Side-chain replacements in an antibody Fv designed against PilY

The target is the pilus assembly protein PilY from Pseudomonadaceae, or possibly one domain of it: MRIRLHLSLTALSLIFLSGLTHAATFEAVGTIDDVRLGQNLVVVEATTYALPNKTVINGTPAILQLKPGYLIGFSGAEASPHPIIESVYLYPDSVRRVEEGEQP

The starting Fv, with each chain numbered sequentially: VH: QVQLQQSGPRLVRPSQTLSLTCAISGDSDSLRRFSWSWIRQSPSRGLEWLGRTSVGASQRNDYAVSVKSRITVNPDTSRNQFTLQLNSVTPEDTALYYCARVGGFEENFSAAFAYWGQGTLVTVSS VL: QSALTQPASVSGSPGQSITISCTGTSSDVGGYEILSWYQQHPDKAPKVLLYEASKRPSGVSSRFSGSKSGNTASLTISGLQAEDQADYHCSSRLKKGQWVFGGGTKLTVL

The two are predicted to dock like this:
């Protein structure tokens, strides 16, 4: 029956149109310069991002799991005063590299 | 499906500025979301990353040390395109020039140049 | 010379396996899981073969595999075919947003 499909397509279309007019998303890859736990901020290649506690890796706030030198892939939304990171992928060998004392 | 289409002159005289344009189609918002690079290739030097621009979260440009004093990469979000300007060219700048983008971290090409323009052969000669 | 070193050429016969190396230092490479490999046929743009050192995109043959040890990443092509004759490049991301390519390797299928 087309009614379920039409409603899904219509809802997706409205969501996509709303998302398209909200030119606020980004994706990036970068090395962490600094982690500012008390401020919920992280600096990635000279750019400061908000990293709220609700952004998690395996159920734990991502900001508690990040250190300078780690390489991350991340996405989120534009915001003031800082863009907000909503999703994080932590590259595992960058963790091993930093934890084993390899220097940049 | 995102596609990158290059344009620009194929012959440039020594000491002039090489200018190329990369137009992005298939996703009108992607220039803001991703990082966009210029890469060149010559028989003697192979592939060389030249520089990038990133507009989304905050505009950031990074340039290869070898060309940093001569290169500018400019985004144009209104036209969904970005440009390369390389000043004071010499015959050593003769190369096949590509624009490219890395894949997003949730794509099957994370941190790899997965999207390339068709290439523009630029000859620097009198 | 580039920060990533590849042999200039390699050769093999149909059905054989060959390996192409890509060597850097830990201070120059941001981590081997961000190293990628590209195949380039004449007059074509490079095409990604492997990302994160050893992961294959959909549509890339399982004959292509990647590995890493110390500061060296390796691309292995098993069951060599005539169509594998091409240039092969490695690339990685250095610290501070720099990208680098190896010098490239020309594979000849005899």

All structures and effects described here are computational predictions, judged at the binding interface rather than measured.

The first mutant is H:D29→Y (H: and L: mark the antibody's heavy and light chains, and target residues have no prefix). Predicted binding is reduced. The aspartate, in CDR-H1, has no consistent contact with the target, and the tyrosine version cannot be placed reliably, so the contacts do not explain the loss. The starting design remains the current lead.

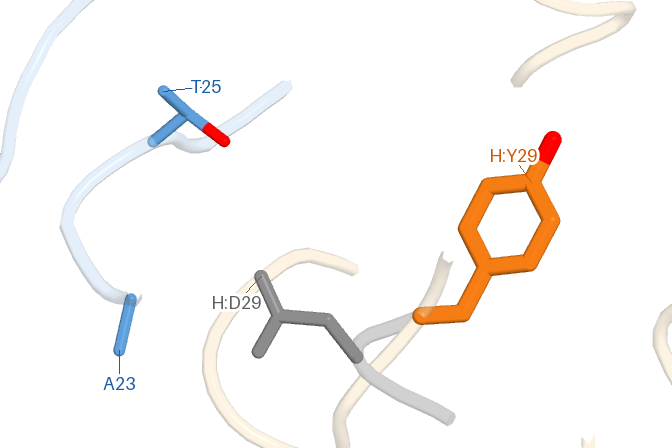
H:D29→Y with target A23 and T25, showing the old side chain in gray, the new one in orange and target residues in blue. Dashes in these pictures mark polar contacts in a single prediction; some don't hold up in repeat predictions, and the text doesn't count them.

L:G31→D, in CDR-L1, also reduces predicted binding. The glycine only brushes R97. The aspartate rests against L71 and hydrogen-bonds to the S94 backbone, but it brings a negative charge close to D93. Elsewhere, L:E33 gains contact with P92 while L:E52 loses its hydrogen bond to Y89. The repulsion and the lost bond may outweigh the gains.

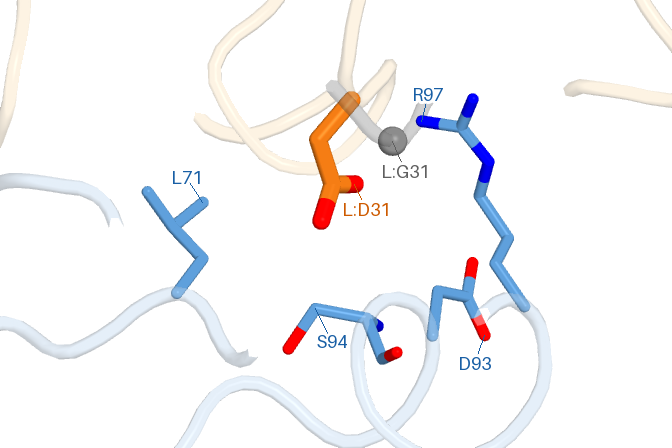
L:G31→D with target L71, D93, S94 and R97.

With H:R52→K, in CDR-H2, predicted binding is essentially unchanged. The arginine forms a salt bridge with E45, whereas lysine, despite its equal charge, finds no lasting partner. The Fv shifts, bringing H:F109 against E27, G73 and F74, while H:S58 loses its hydrogen bond to T47 and H:F105 leaves G73. Gains and losses appear to cancel, and the replacement is not kept.

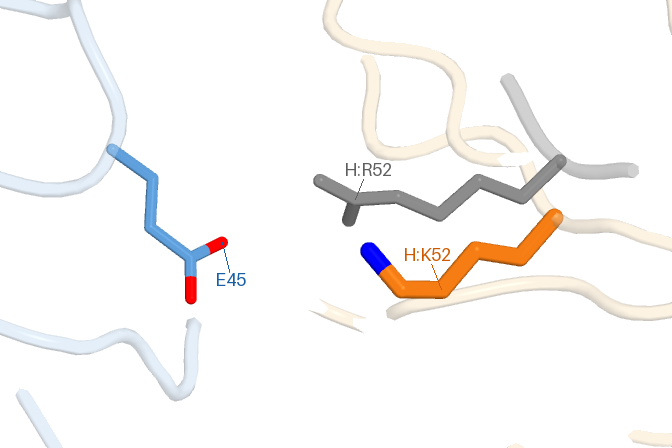
H:R52→K with target E45.

The charge reversal L:E33→R, in CDR-L1, greatly reduces predicted binding. The glutamate lies against D93 and hydrogen-bonds to the S94 backbone. An arginine side chain cannot accept a hydrogen bond as a carboxylate does, which may matter here, but the mutant's placement is too uncertain to confirm this.

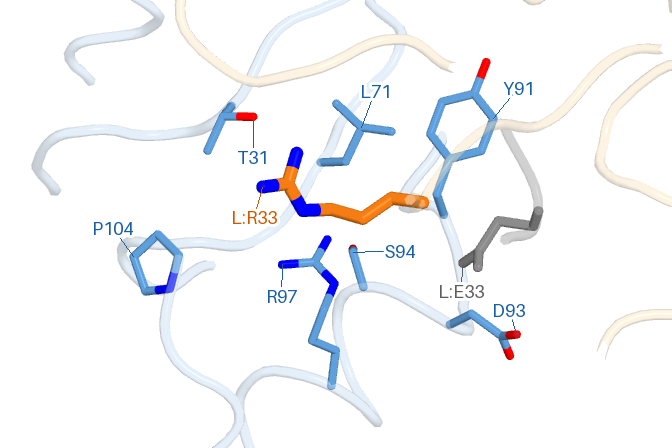
L:E33→R, laid onto the earlier design's pose, with target T31, L71, Y91, D93, S94, R97 and P104.

Next comes H:N108→P, in CDR-H3, and predicted binding is improved. The asparagine has no stable contact, and the proline merely grazes E27. The Fv shifts, however, and neighbouring H:F109 settles against E27 and G73 and gains a backbone hydrogen bond to E27. The H:S58 bond to T47 and the H:F105 contact with G73 are lost. Proline restricts the backbone, so it may help by holding the loop in a shape that presents the phenylalanine. This mutant becomes the current lead.

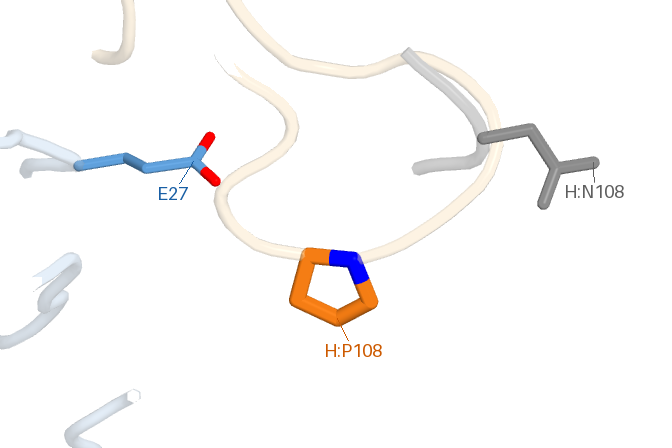
H:N108→P with target E27, the old binder laid onto the new pose.

After L:R93→T, in CDR-L3, predicted binding is sharply reduced. The arginine hydrogen-bonds to the V29 backbone and forms a salt bridge with E45. Threonine is probably too short to reach these partners, although no dependable arrangement emerges for the mutant.

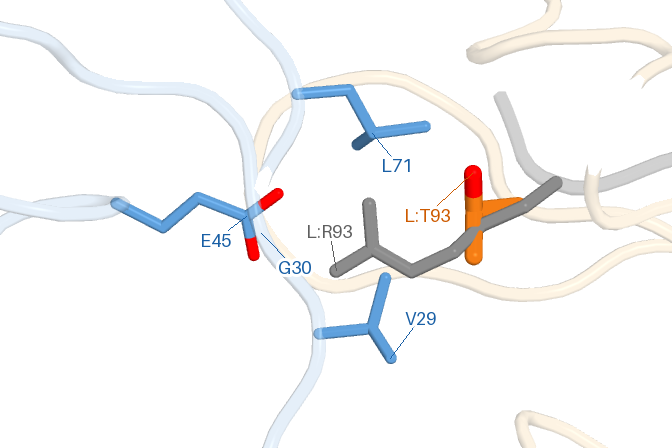
L:R93→T with target V29, G30, E45 and L71.

H:A57→G, in CDR-H2, improves predicted binding. The alanine sits against F26 and P83, whereas the glycine makes a backbone hydrogen bond to E78. Next door, H:S58 gains contact with T47, though H:F109 loses its backbone bond to E27. Having no side chain, glycine may let the loop turn or approach closely enough for its backbone to engage the target. The replacement joins H:P108 in the current lead.

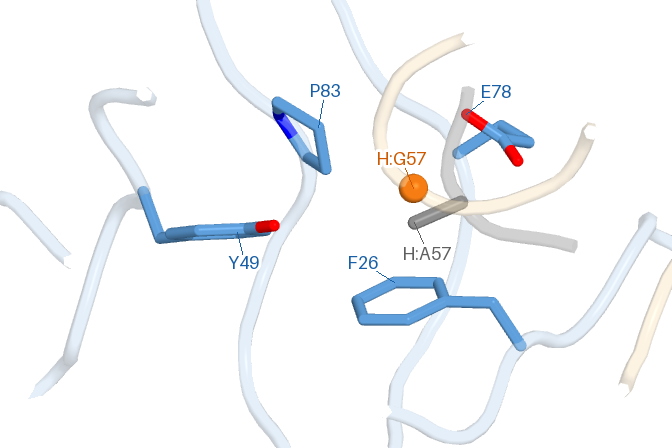
H:A57→G with target F26, Y49, E78 and P83.

For L:R93→Q, predicted binding is greatly reduced. The arginine lies against V29, bonds to its backbone and pairs with E45, while the glutamine holds no contact consistently. L:I34 also loses its packing against V29, and L:E52 against Y89. A flexible polar side chain is apparently not enough to anchor this part of the light chain.

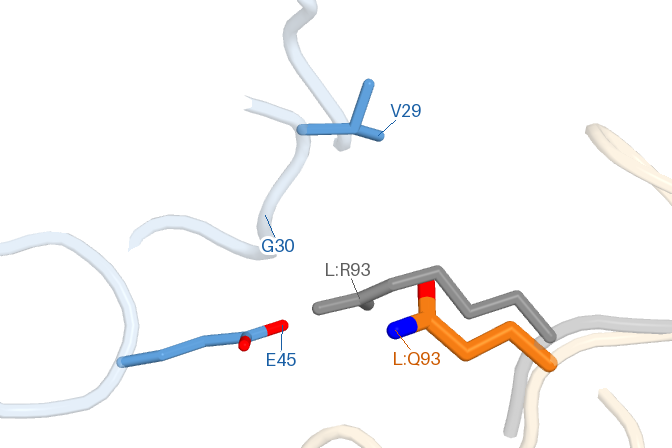
L:R93→Q with target V29, G30 and E45.

H:R33→L, in CDR-H1, leaves predicted binding about the same. Like the arginine, the leucine rests on F26 and makes a backbone-to-backbone hydrogen bond with E27, and it adds contact with T25. This suggests that the arginine contributes through its backbone and the nonpolar part of its side chain more than through its charge. The current lead keeps H:R33.

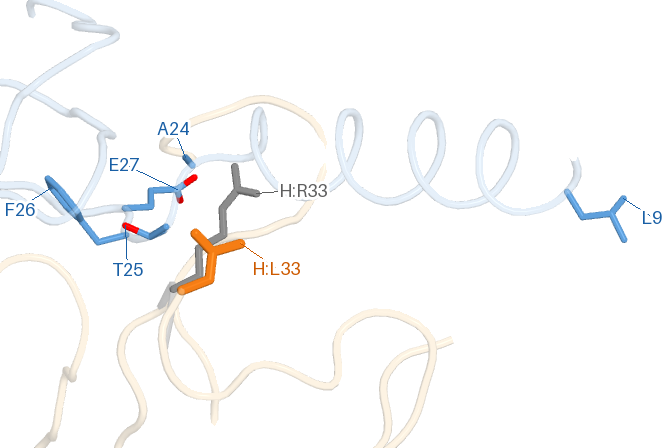
H:R33→L with target L9, A24, T25, F26 and E27.

With H:G57→R, predicted binding is strongly reduced. The glycine's backbone bond to E78 disappears, and the arginine only skims the stretch from E78 to P83. H:R52 and H:R60 gain contacts with E45, but H:S58 leaves T47, L:I34 leaves V29, and L:K95 approaches the similarly charged R97. A bulky residue here probably keeps the loop from seating closely.

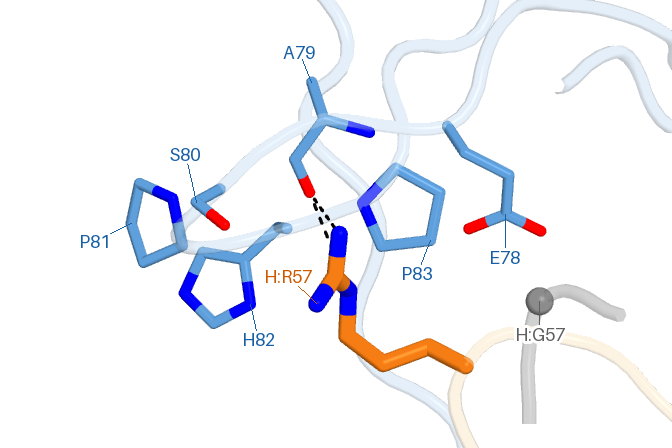
H:G57→R with target E78, A79, S80, P81, H82 and P83, the old binder laid onto the new pose.

H:R60→W, further along CDR-H2, brings a large reduction in predicted binding. The arginine grips E45 through a salt bridge and a hydrogen bond to its backbone. Tryptophan instead leans on A28 and hydrogen-bonds to T47. Salt bridges form from H:R33 to E27 and from H:R52 to E45, but other binder residues lose packing at T47, S87 and V29. The new contacts seem a poor substitute for the arginine's hold on E45.

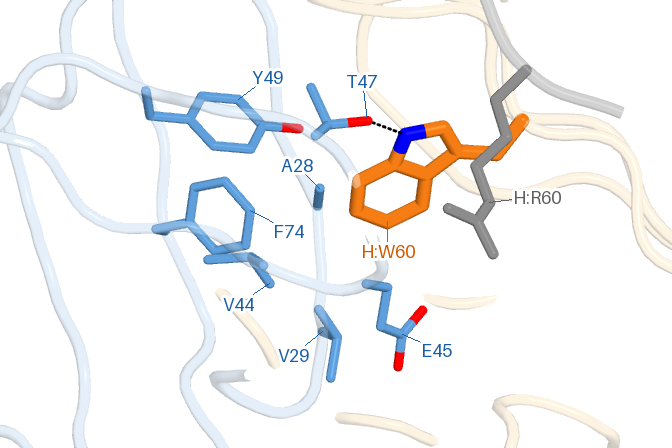
H:R60→W with target A28, V29, V44, E45, T47, Y49 and F74.

In the H:R33→N mutant, predicted binding is greatly reduced. Asparagine hydrogen-bonds to T25 but keeps neither the F26 packing nor the backbone bond with E27. In the light chain, L:E33 loses its contact with Y91 and its bond to S94, and L:I34 comes away from V29. Since the similarly sized leucine is tolerated, the likely problem is the lack of nonpolar surface together with the broken backbone pairing.

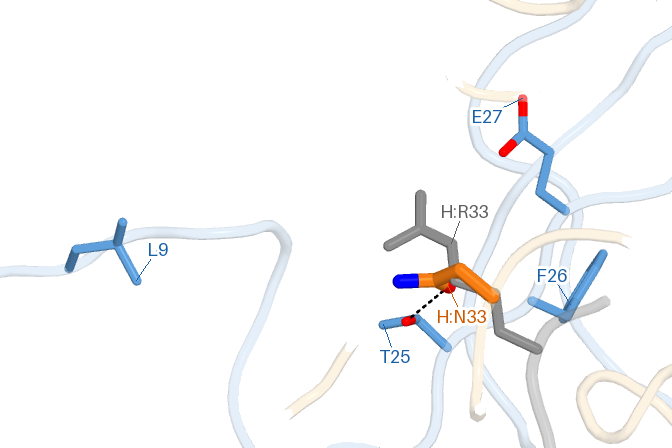
H:R33→N with target L9, T25, F26 and E27.

H:R33→Q reduces predicted binding too, though less severely. Glutamine preserves the backbone bond with E27 but does not pack against F26. Its place between leucine and asparagine suggests that the backbone bond and the side-chain packing each contribute.

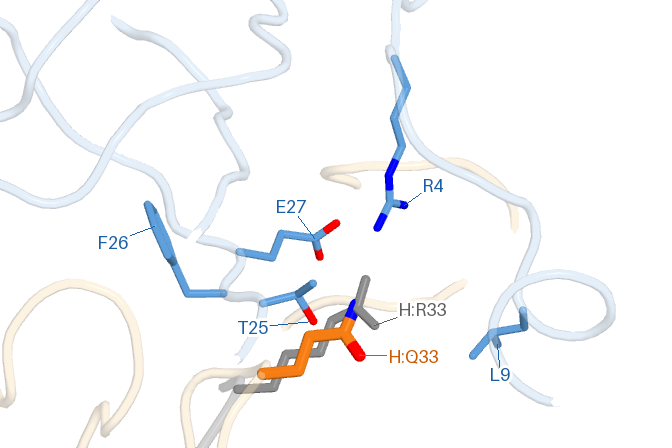
H:R33→Q with target R4, L9, T25, F26 and E27.

With L:R93→V, predicted binding is sharply reduced. The arginine that engages V29 and E45 is removed, and the resulting complex cannot be modelled with confidence. Valine has nearly the shape of threonine without its hydroxyl, so their shared result points to insufficient reach, whatever the polarity.

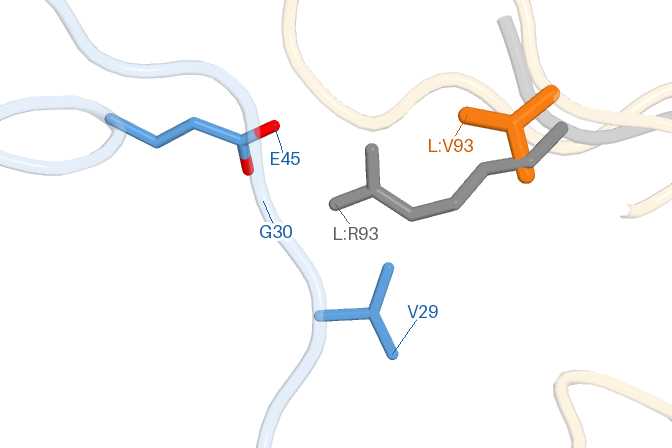
L:R93→V with target V29, G30 and E45.

With L:R93→Y, predicted binding is improved. Tyrosine gives up the V29 contacts and the salt bridge, but it hydrogen-bonds to E45 and lies against E45 and L71. L:K96 adds a backbone hydrogen bond to E45, and H:R33 a hydrogen bond to T25. The position thus seems to need a side chain that engages E45 and packs on the surface nearby, with or without a positive charge. A rigid ring tipped with a hydroxyl suits that role, and this mutant becomes the current lead.

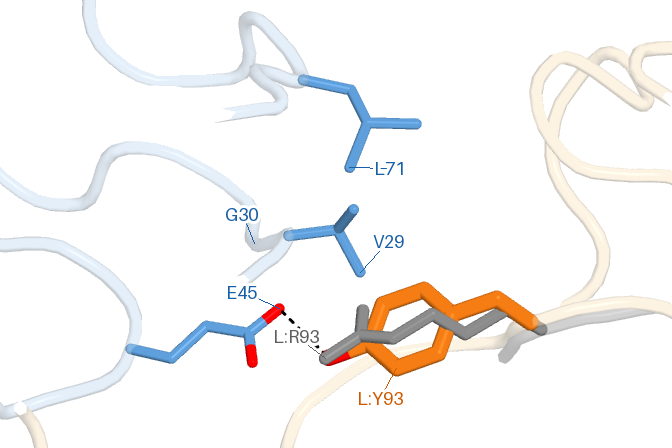
L:R93→Y with target V29, G30, E45 and L71.

L:G97→N, also in CDR-L3, greatly reduces predicted binding. The glycine makes only slight contact with E45, while the asparagine presses against it. H:R52 gains a salt bridge to E45, but the bonds from L:K96 to E45 and from H:R33 to T25 are lost. Glycine may permit a loop shape that turns the neighbouring backbone toward E45.

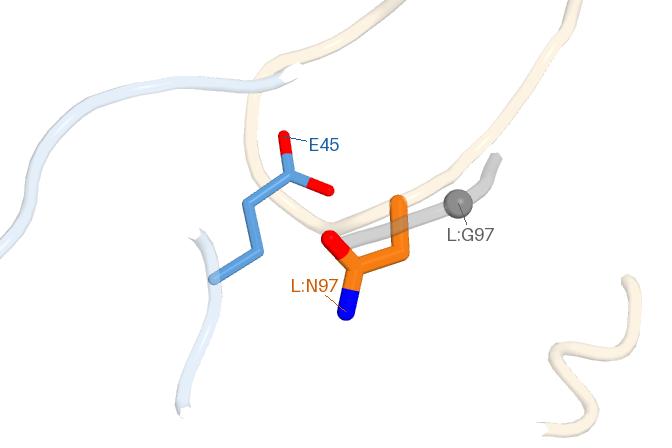
L:G97→N with target E45.

For H:F109→E, in CDR-H3, predicted binding is reduced. The phenylalanine spreads across the target's strands, covering E27, G73, F74, S75, S87 and Y89. Glutamate keeps the backbone bond to Y91, adds another to E27 and hydrogen-bonds to S75 and S87, but its packing shrinks to G73, F74 and S75. L:E33 also loses its bond to S94. Polar groups pay a price for leaving water, so the extra bonds may not repay the loss of the ring.

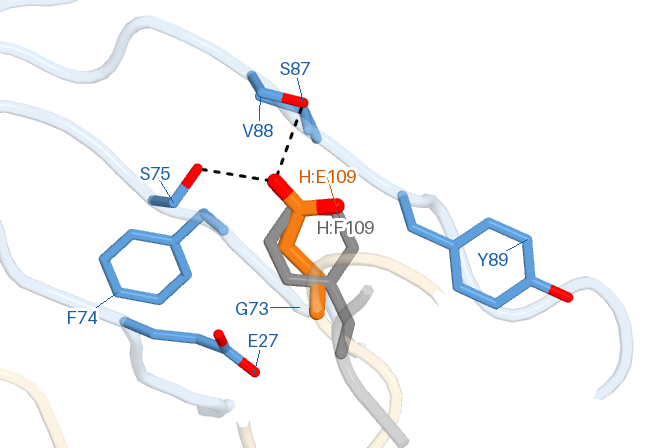
H:F109→E with target E27, G73, F74, S75, S87, V88 and Y89.

H:G56→V, in CDR-H2, reduces predicted binding. The glycine lightly touches F26 and E78, while the valine fits against F26 and P83. H:R33 gains contact with A24 and switches its T25 bond to that residue's backbone, and H:G104 gains a backbone bond to E27. However, H:S58 leaves T47 and H:F109 loses its backbone bond to Y91. The local packing may come at the expense of the wider fit, and glycine stays.

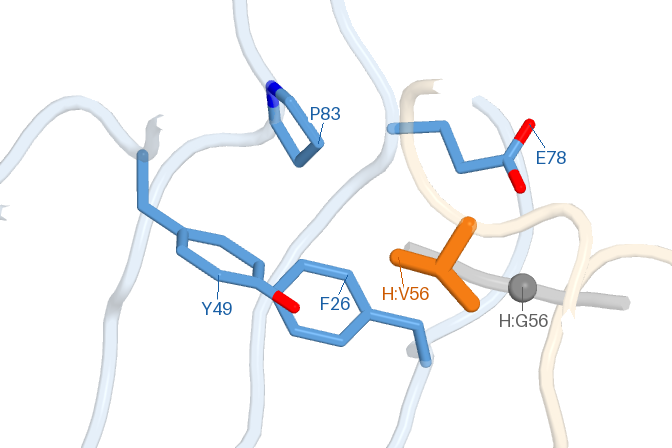
H:G56→V with target F26, Y49, E78 and P83.

The best design is therefore H:N108→P/H:A57→G/L:R93→Y. Its predicted binding is greatly improved over the start, and its interface is modelled with confidence.

Its sequence is: VH: QVQLQQSGPRLVRPSQTLSLTCAISGDSDSLRRFSWSWIRQSPSRGLEWLGRTSVGGSQRNDYAVSVKSRITVNPDTSRNQFTLQLNSVTPEDTALYYCARVGGFEEPFSAAFAYWGQGTLVTVSS VL: QSALTQPASVSGSPGQSITISCTGTSSDVGGYEILSWYQQHPDKAPKVLLYEASKRPSGVSSRFSGSKSGNTASLTISGLQAEDQADYHCSSYLKKGQWVFGGGTKLTVL

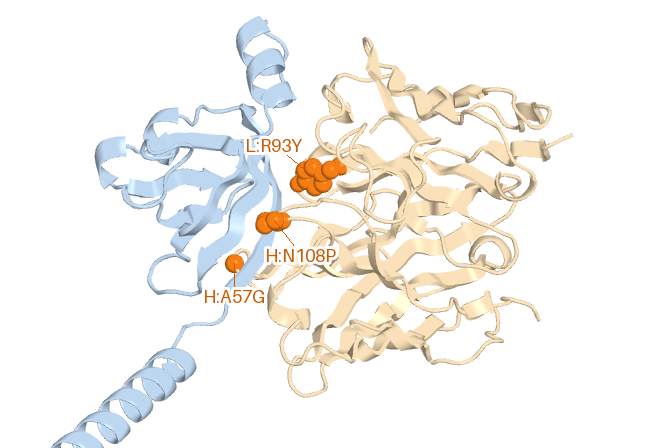
The whole final complex, with the target in pale blue, the binder in pale orange and the side chains that differ from the start as orange spheres.

Against this target, the predictions favor an aromatic ring at H:109 lying across the strands, with proline before it at H:108. They also favor engaging E45 from both chains, through arginine at H:60, tyrosine at L:93 and the backbone of L:K96. Position H:33 does best with arginine or leucine, which offer nonpolar surface and preserve the backbone pairing with E27. Glutamate at L:33 suits the S94 backbone and R97. The modelled interface also rests on residues left unvaried, including L:I34 against V29, L71 and Y91, L:E52 at Y89, and L:K68 paired with D93.

The predictions disfavor replacing glycine with larger residues at H:56, H:57 and L:97, short side chains or glutamine at L:93, and amides at H:33. They also argue against an acid at L:31 near D93, a positive charge at L:33, tryptophan at H:60, and trading the ring at H:109 for polar contacts.